# Varying a nanobody against RimM

Our target is the 16S rRNA processing protein RimM.

Here is its sequence: MAIFDDLRALYDNGWDASFDYKGQVCGIFPNSVYDIVVVLGDNKFKVSSFDELISLQIKGKTLLEIMSEVEVQYG

And here is our starting nanobody, numbered sequentially like the target: QVQLQESGGGLVQPGGSLRLSCAASGFTSSISSMSWVRQAPGEGREWVSSIMLYNGFDYYDDSVKGRFTIARDNVKNTLYLLMDSLKSDDTAVYYCTTKTPVRSTKKAVFVWGQGTQVTVSS

The predicted pose of the binder on its target:
């Protein structure tokens, strides 16, 4: 699964991600493998593991589902 | 190698404004995002804001949203944090930081400046 593999690589390597979802600006900012900041529009989340990162939801969708619907910029 | 140097901190009254600067030098072509992180006395480091350089998207912690603006001057390789409506809770050392790849592992290496002090006191 390409999005899952991309997110695993982001997590393992500490890279940032950004995307636009339904007009909302979104980003993922790993500070460490135990401290990742996720911004989904007006909402901010702090997660401390890859399992928490992939379990995040906004309006009943997981981060993976959201990212599969948009163009994600990594880097 | 990337080097970061912050400036522009100082003492201001509540409600005041400051503009912080972060000059980036060295091998800056490899950086893709830049961030501001702050640390109050006796506290851990707190993410404040980030900007993705190639698309210009900017991101903020809820505590500063609407009051702070992150911006970059691509010509000068300088990152700014424009801080308005400052509160005593904003008192901290502010660090500029970025990530750069390690060629052999692809892991990001964090680069930090030395910090600039912001004090909001009546």
């Amino acid at each position: 699964m390409a999005i899952f593999d991309d997110l695993r690589a982001l997590y393992d390597n500490g890279w940032d991600a950004s995307f636009d979802y339904k007009g909302q600006v979104c980003g993922i900012f790993p500070n460490s493998v135990y401290d990742i900041v996720v911004v989904l529009g007006d909402n901010k989340f702090k997660v401390s593991s890859f399992d928490e990162l992939i379990s995040l939801q906004i309006k009943g969708k997981t981060l993976l589902e959201i990212m599969s619907e948009v163009e994600v910029q990594y880097g | 190698q990337v080097q970061l140097q912050e400036s522009g901190g100082g003492l201001v009254q509540p409600g005041g404004s400051l503009r912080l600067s972060c000059a980036a030098s060295g091998f800056t072509s490899s950086i893709s995002s830049m961030s501001w992180v702050r640390q109050a006395p006796g506290e851990g480091r707190e993410w404040v804001s980030s900007i993705m350089l190639y698309n210009g998207f900017d991101y903020y912690d809820d505590s500063v949203k609407g009051r702070f603006t992150i911006a970059r001057d691509n010509v000068k390789n300088t990152l700014y944090l424009l801080m308005d409506s400052l509160k005593s809770d904003d008192t901290a050392v502010y660090y500029c930081t970025t990530k750069t790849p390690v060629r052999s592992t692809k892991k990001a290496v964090f680069v930090w400046g030395q910090g600039t002090q912001v004090t909001v006191s009546s």

Every structure and every effect on binding here is a computer prediction, not a measurement.

## 1. M52N and Y59T

We begin with two mutations in the binder's CDR2, M52N and Y59T. Met52 rests against target Asp16, Ser18 and Phe29. Tyr59 covers target Val25, Cys26, Gly27, Phe29 and Val39, and hydrogen-bonds to the Cys26 backbone.

For this variant, predicted binding deteriorates, so the starting design remains our template, the best design so far. No reliable pose emerges. Smaller polar side chains may cover this largely hydrophobic patch poorly, but we cannot blame either mutation alone.

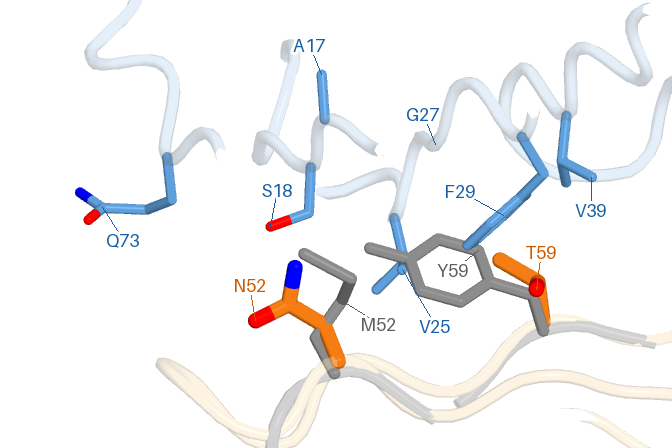
M52N and Y59T on the template's pose near target Ser18, Val25 and Phe29, with old side chains gray, new ones orange and target residues blue. Each close-up shows one of several predicted models, with close polar atoms joined by dashes; a bond that most other predictions lack is treated as absent in the text.

## 2. S32I

Now to CDR1, with S32I. Binder Ser32 touches target Gly75 and hydrogen-bonds to its backbone.

Introduced into the binder, S32I gives a predicted affinity that is roughly conserved, and we keep the template. The pose shifts: isoleucine meets target Asp16, Ala17, Tyr74 and Gly75, but the hydrogen bond goes, as do contacts elsewhere with target Gln73 and Trp15. Gains and losses plausibly cancel.

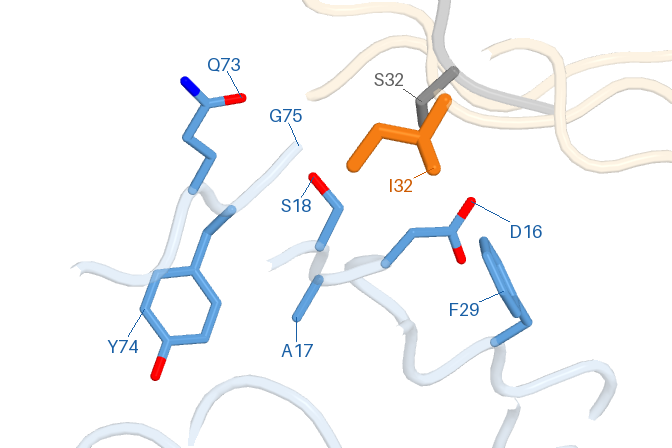
S32I, with the old binder laid onto the new pose, near target Asp16, Tyr74 and Gly75.

## 3. F110Y

In CDR3, F110Y adds a hydroxyl to a ring that leans on target Asn31.

Against the template, F110Y is predicted to leave binding about unchanged, and we do not carry it forward. The variant's placement is uncertain, so we cannot say what the hydroxyl does.

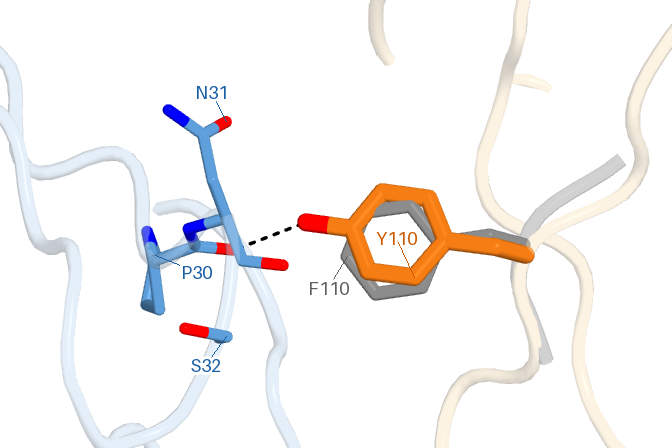
F110Y beside target Pro30, Asn31 and Ser32.

## 4. T105S

T105S trims a methyl group from a CDR3 residue that has no consistent contact with the target.

If we make this mutation, the binder is expected to bind about equally well, so the template stands. Serine finds no lasting partner either, which probably explains the indifference, although binder Tyr54 gains a hydrogen bond to target Ser18.

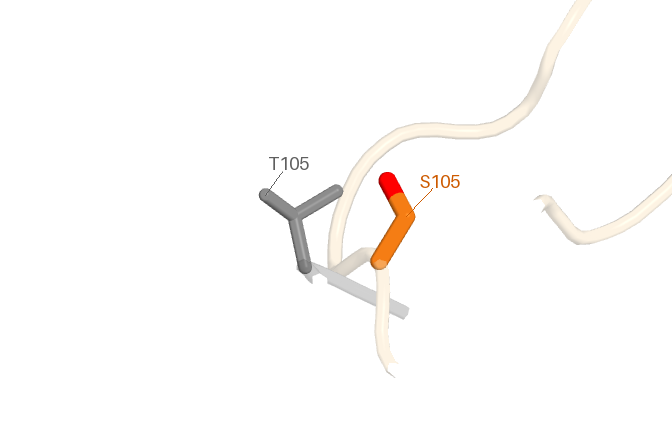
T105S, with the old binder laid onto the new pose and no target residue close enough to draw.

## 5. A108H

Next comes A108H, still in CDR3. Ala108 sits against target Gly14, and its backbone hydrogen-bonds to that of target Asn13.

If the binder takes on A108H, its modelled engagement is impaired, so alanine stays. We get no trustworthy pose. Paired backbones lie close together, and there may simply be no room for a ring.

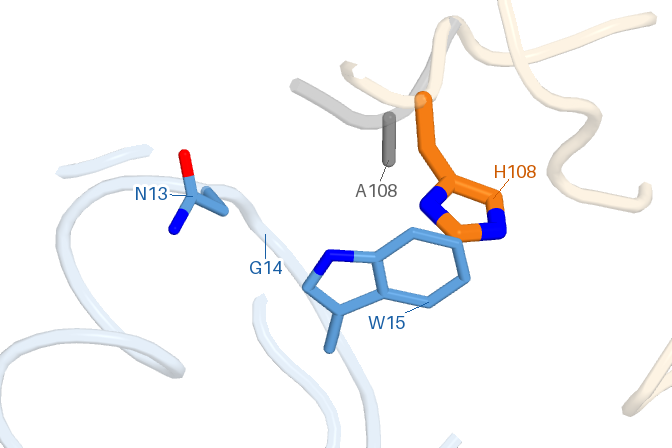
A108H on the template's pose, near target Asn13, Gly14 and Trp15.

## 6. P101A and K107Q

This step pairs P101A with K107Q in CDR3. Pro101 lies against target Trp15, and Lys107 against target Asn13.

What we model here appears to leave binding essentially unaffected, and we keep neither mutation. Binder Ala101 only grazes target Gly75, while Gln107 holds the Asn13 contact and hydrogen-bonds to the backbone of target Asp12. Both changes may be harmless, or one may offset the other.

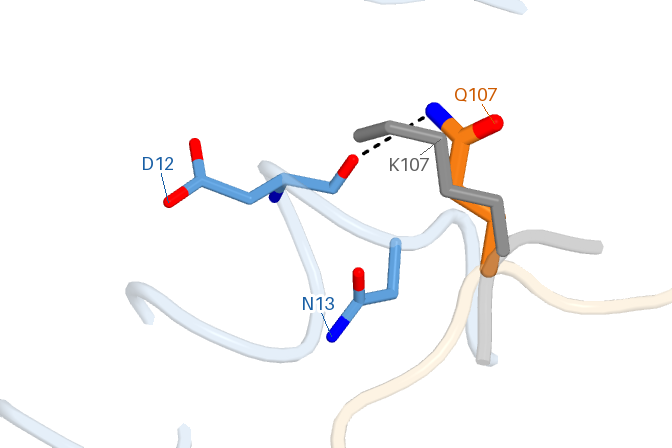
K107Q beside target Asp12 and Asn13.

## 7. Y59R

Back in CDR2, Y59R replaces the tyrosine that spans the target's strands at Val25, Cys26, Gly27, Phe29 and Val39.

For the Y59R variant, predicted binding improves, and it becomes our template. Yet arginine keeps only the Phe29 contact. Binder Tyr54 gains a hydrogen bond to target Ser18, but we saw that in step 4 without benefit. The contacts do not explain this result.

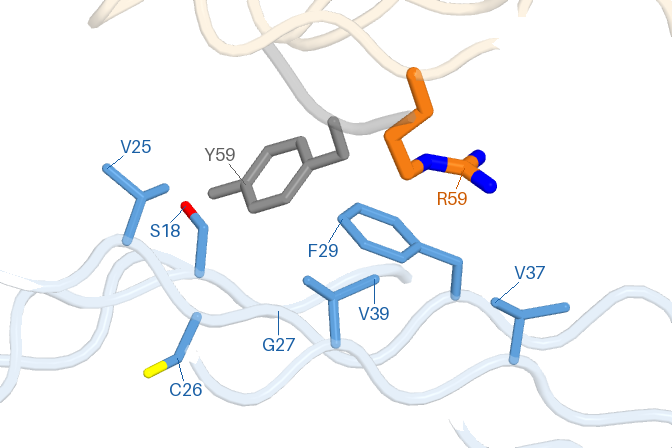
Y59R among target Val25, Cys26, Gly27, Phe29 and Val39.

## 8. K107Y

K107Y puts an aromatic ring into CDR3. In this template, Lys107 touches target Asn13 and hydrogen-bonds to the backbone of target Asp12.

The mutation gives a computed affinity that is severely compromised, so we keep lysine. The complex cannot be placed with confidence. Since glutamine was tolerated in step 6, this helical stretch of the target may prefer a flexible, polar neighbour.

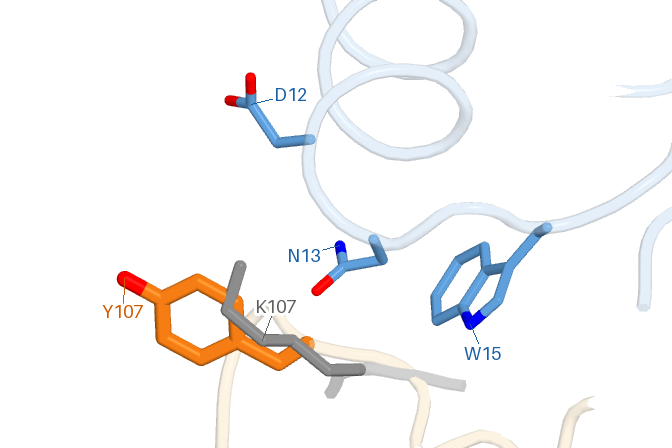
K107Y near target Asp12, Asn13 and Trp15.

## 9. F110W

F110W enlarges binder Phe110, which at this point just brushes target Asn31.

Against the template, F110W is predicted to make a far poorer binder, and we drop it. Without a dependable pose, we can only suggest that a site tolerating phenylalanine or tyrosine cannot fit tryptophan's fused rings.

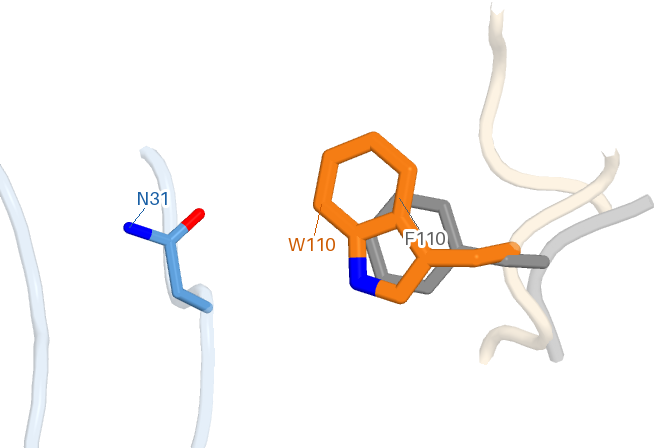
F110W beside target Asn31.

## 10. M52V and R59F

Now we combine M52V and R59F in CDR2. In the template, Met52 and Arg59 each touch only target Phe29.

With both made, the binder is expected to bind far better, and this becomes the template. Val52 stays on Phe29, while Phe59 spreads over target Val25, Cys26, Gly27, Phe29 and Val39. Nearby, binder Trp47, Ser50 and Phe57 pick up target Val37, Phe29 and Phe19, respectively.

Notice that phenylalanine covers the same residues tyrosine did. Perhaps this patch prefers a ring with no hydroxyl to bury, or compact valine lets its neighbours settle closer. The two mutations arrive together, so we cannot divide the credit.

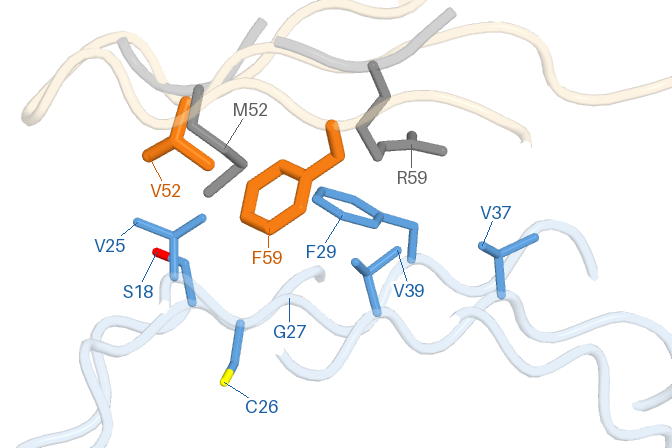
M52V and R59F near target Ser18, Val25, Phe29 and Val39.

## 11. S50W

S50W swaps a small CDR2 serine, which touches target Phe29, for the largest side chain available.

With S50W, the binder's predicted engagement is enhanced, and we adopt it as the template. Trp50 reaches both Phe29 and Val37 of the target, while framework Trp47 trades Val37 for target Asn31. The indole probably buries hydrophobic surface that serine left exposed.

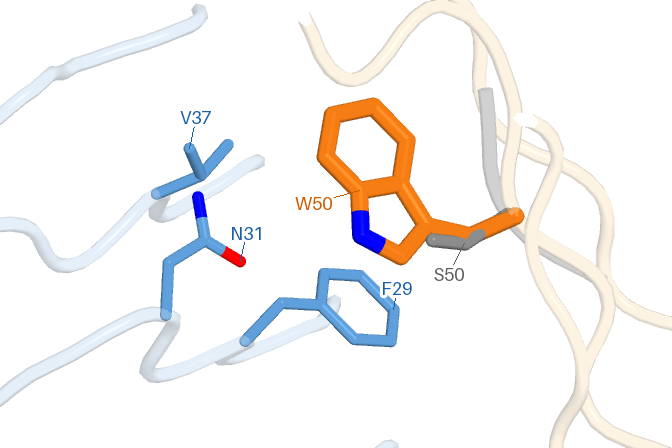
S50W with target Phe29, Asn31 and Val37.

## 12. V52A and P101V

Here we make V52A in CDR2 and P101V in CDR3. Val52 now contacts target Ser18 and Phe29, and Pro101 rests on target Trp15.

As modelled, the pair appears to impair binding, so the template holds. Ala52 retains only Phe29, Val101 scarcely reaches Trp15, and binder Phe59 loses target Val25. Looser packing may outweigh new hydrogen bonds elsewhere, though either mutation could be responsible.

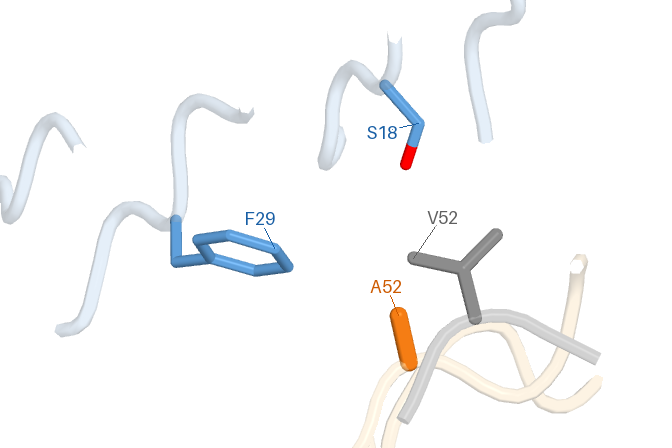
V52A beside target Ser18 and Phe29.

## 13. F57K

F57K places a positive charge in CDR2, where Phe57 lies against target Phe19, Asp20 and Val25.

For this variant, computed binding deteriorates, and phenylalanine stays. Lysine forms a salt bridge with Asp20 and still touches Val25, but it gives up Phe19, and binder Val52 loses target Phe29. The charge pair apparently does not repay the lost packing.

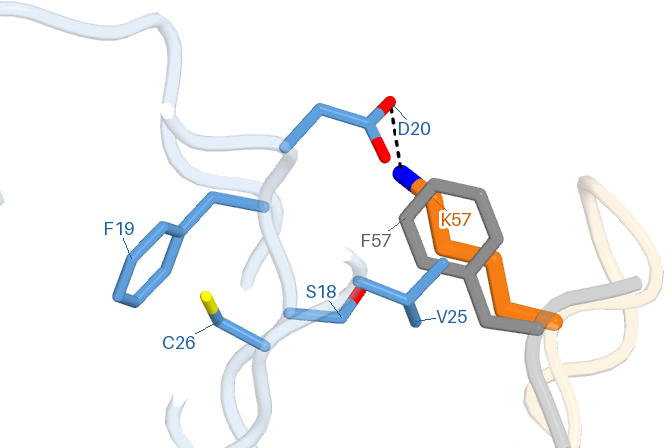
F57K near target Phe19, Asp20 and Val25.

## 14. Y54P and F59L

Staying in CDR2, we try Y54P with F59L. Tyr54 touches target Gln73, and Phe59 covers the target patch around Gly27.

Together they give a predicted affinity that is badly compromised, and we keep neither. Pro54 has no stable partner, and Leu59 reaches only target Val25 and Phe29. Proline may distort the loop, and leucine covers less surface. But remember that arginine did well with little contact at 59, so we cannot single out leucine.

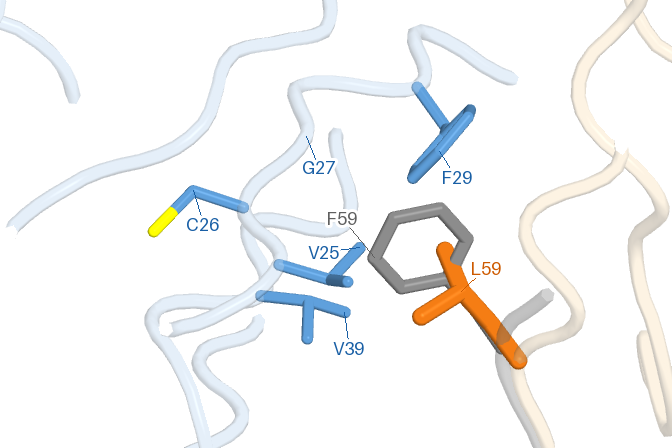
F59L among target Val25, Gly27, Phe29 and Val39.

## 15. F57L and P101M

Next are F57L and P101M. Binder Phe57 meets target Phe19, Asp20 and Val25, while Pro101 meets target Trp15.

Against the template, we predict a much poorer binder, and we set it aside. Leu57 holds only Val25, whereas Met101 still touches Trp15. Losing the ring would fit step 13, but losing proline's rigidity could also matter.

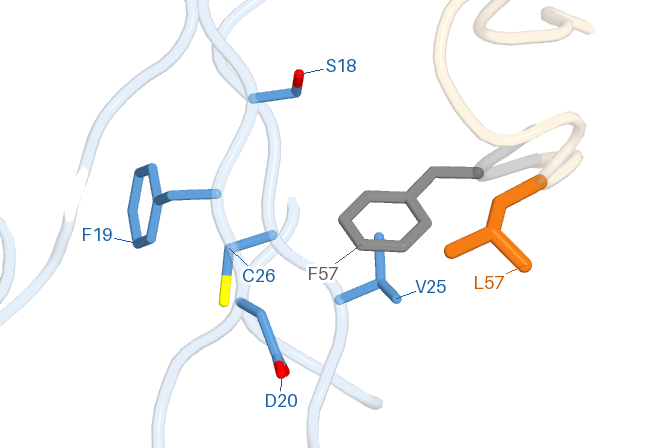
F57L near target Phe19, Asp20 and Val25.

## 16. T100Q and F110N

In CDR3 we make T100Q and F110N. Thr100 skims target Trp15, and Phe110 leans on target Asn31.

If both are made, the binder is expected to bind worse, so the template stays. Gln100 remains marginal at Trp15, and Asn110 makes no persistent contact, although binder Trp47 gains a hydrogen bond to Asn31. The missing ring is a plausible cause, but this step does not isolate it.

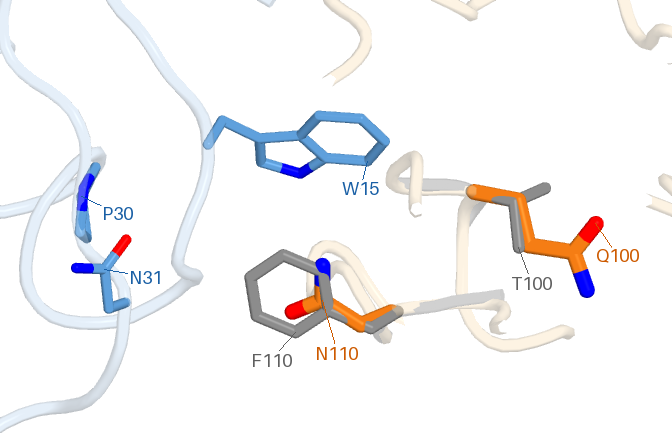
T100Q and F110N near target Trp15, Pro30 and Asn31.

## What RimM wants from a binder

Our best design is the template from step 11. It differs from the start by S50W, M52V and Y59F, and is predicted to bind far better, with a confidently modelled interface.

Here is its sequence: QVQLQESGGGLVQPGGSLRLSCAASGFTSSISSMSWVRQAPGEGREWVSWIVLYNGFDFYDDSVKGRFTIARDNVKNTLYLLMDSLKSDDTAVYYCTTKTPVRSTKKAVFVWGQGTQVTVSS

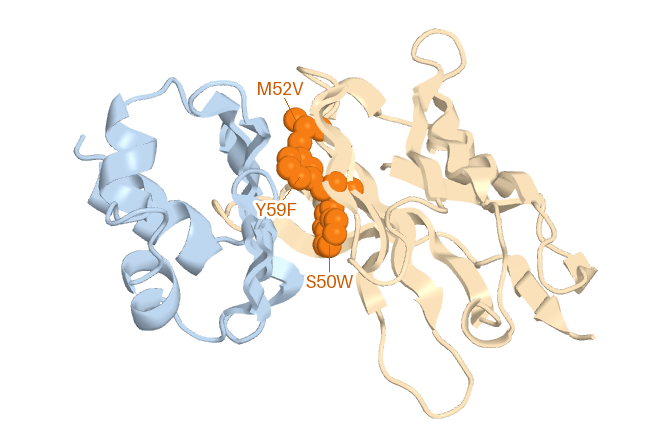
The final complex, with the target pale blue, the binder pale orange and the side chains changed from the start as orange spheres.

So what do the predictions favor? First, a hydrophobic CDR2 face over the target's strands. Binder Trp50, Val52 and Phe59 gather around target Phe29, while Phe57 covers target Phe19, Asp20 and Val25. That means aromatic rings at 50, 57 and 59, with a compact hydrophobic residue at 52.

Second, the favored design retains polar anchors that we never varied. Binder Ser33 and Lys99 engage target Asp16, Asn55 hydrogen-bonds to target Ser18, and Asp61 pairs with target Lys44.

Third, in CDR3 the predictions favor a flexible polar residue at 107, a small one at 108 and a single ring at 110. They argue against bulkier rings at those positions, and against trading the ring at 57 for a salt bridge. Keeping binder Tyr54 and Pro101 also looks prudent, though we only changed them alongside other mutations.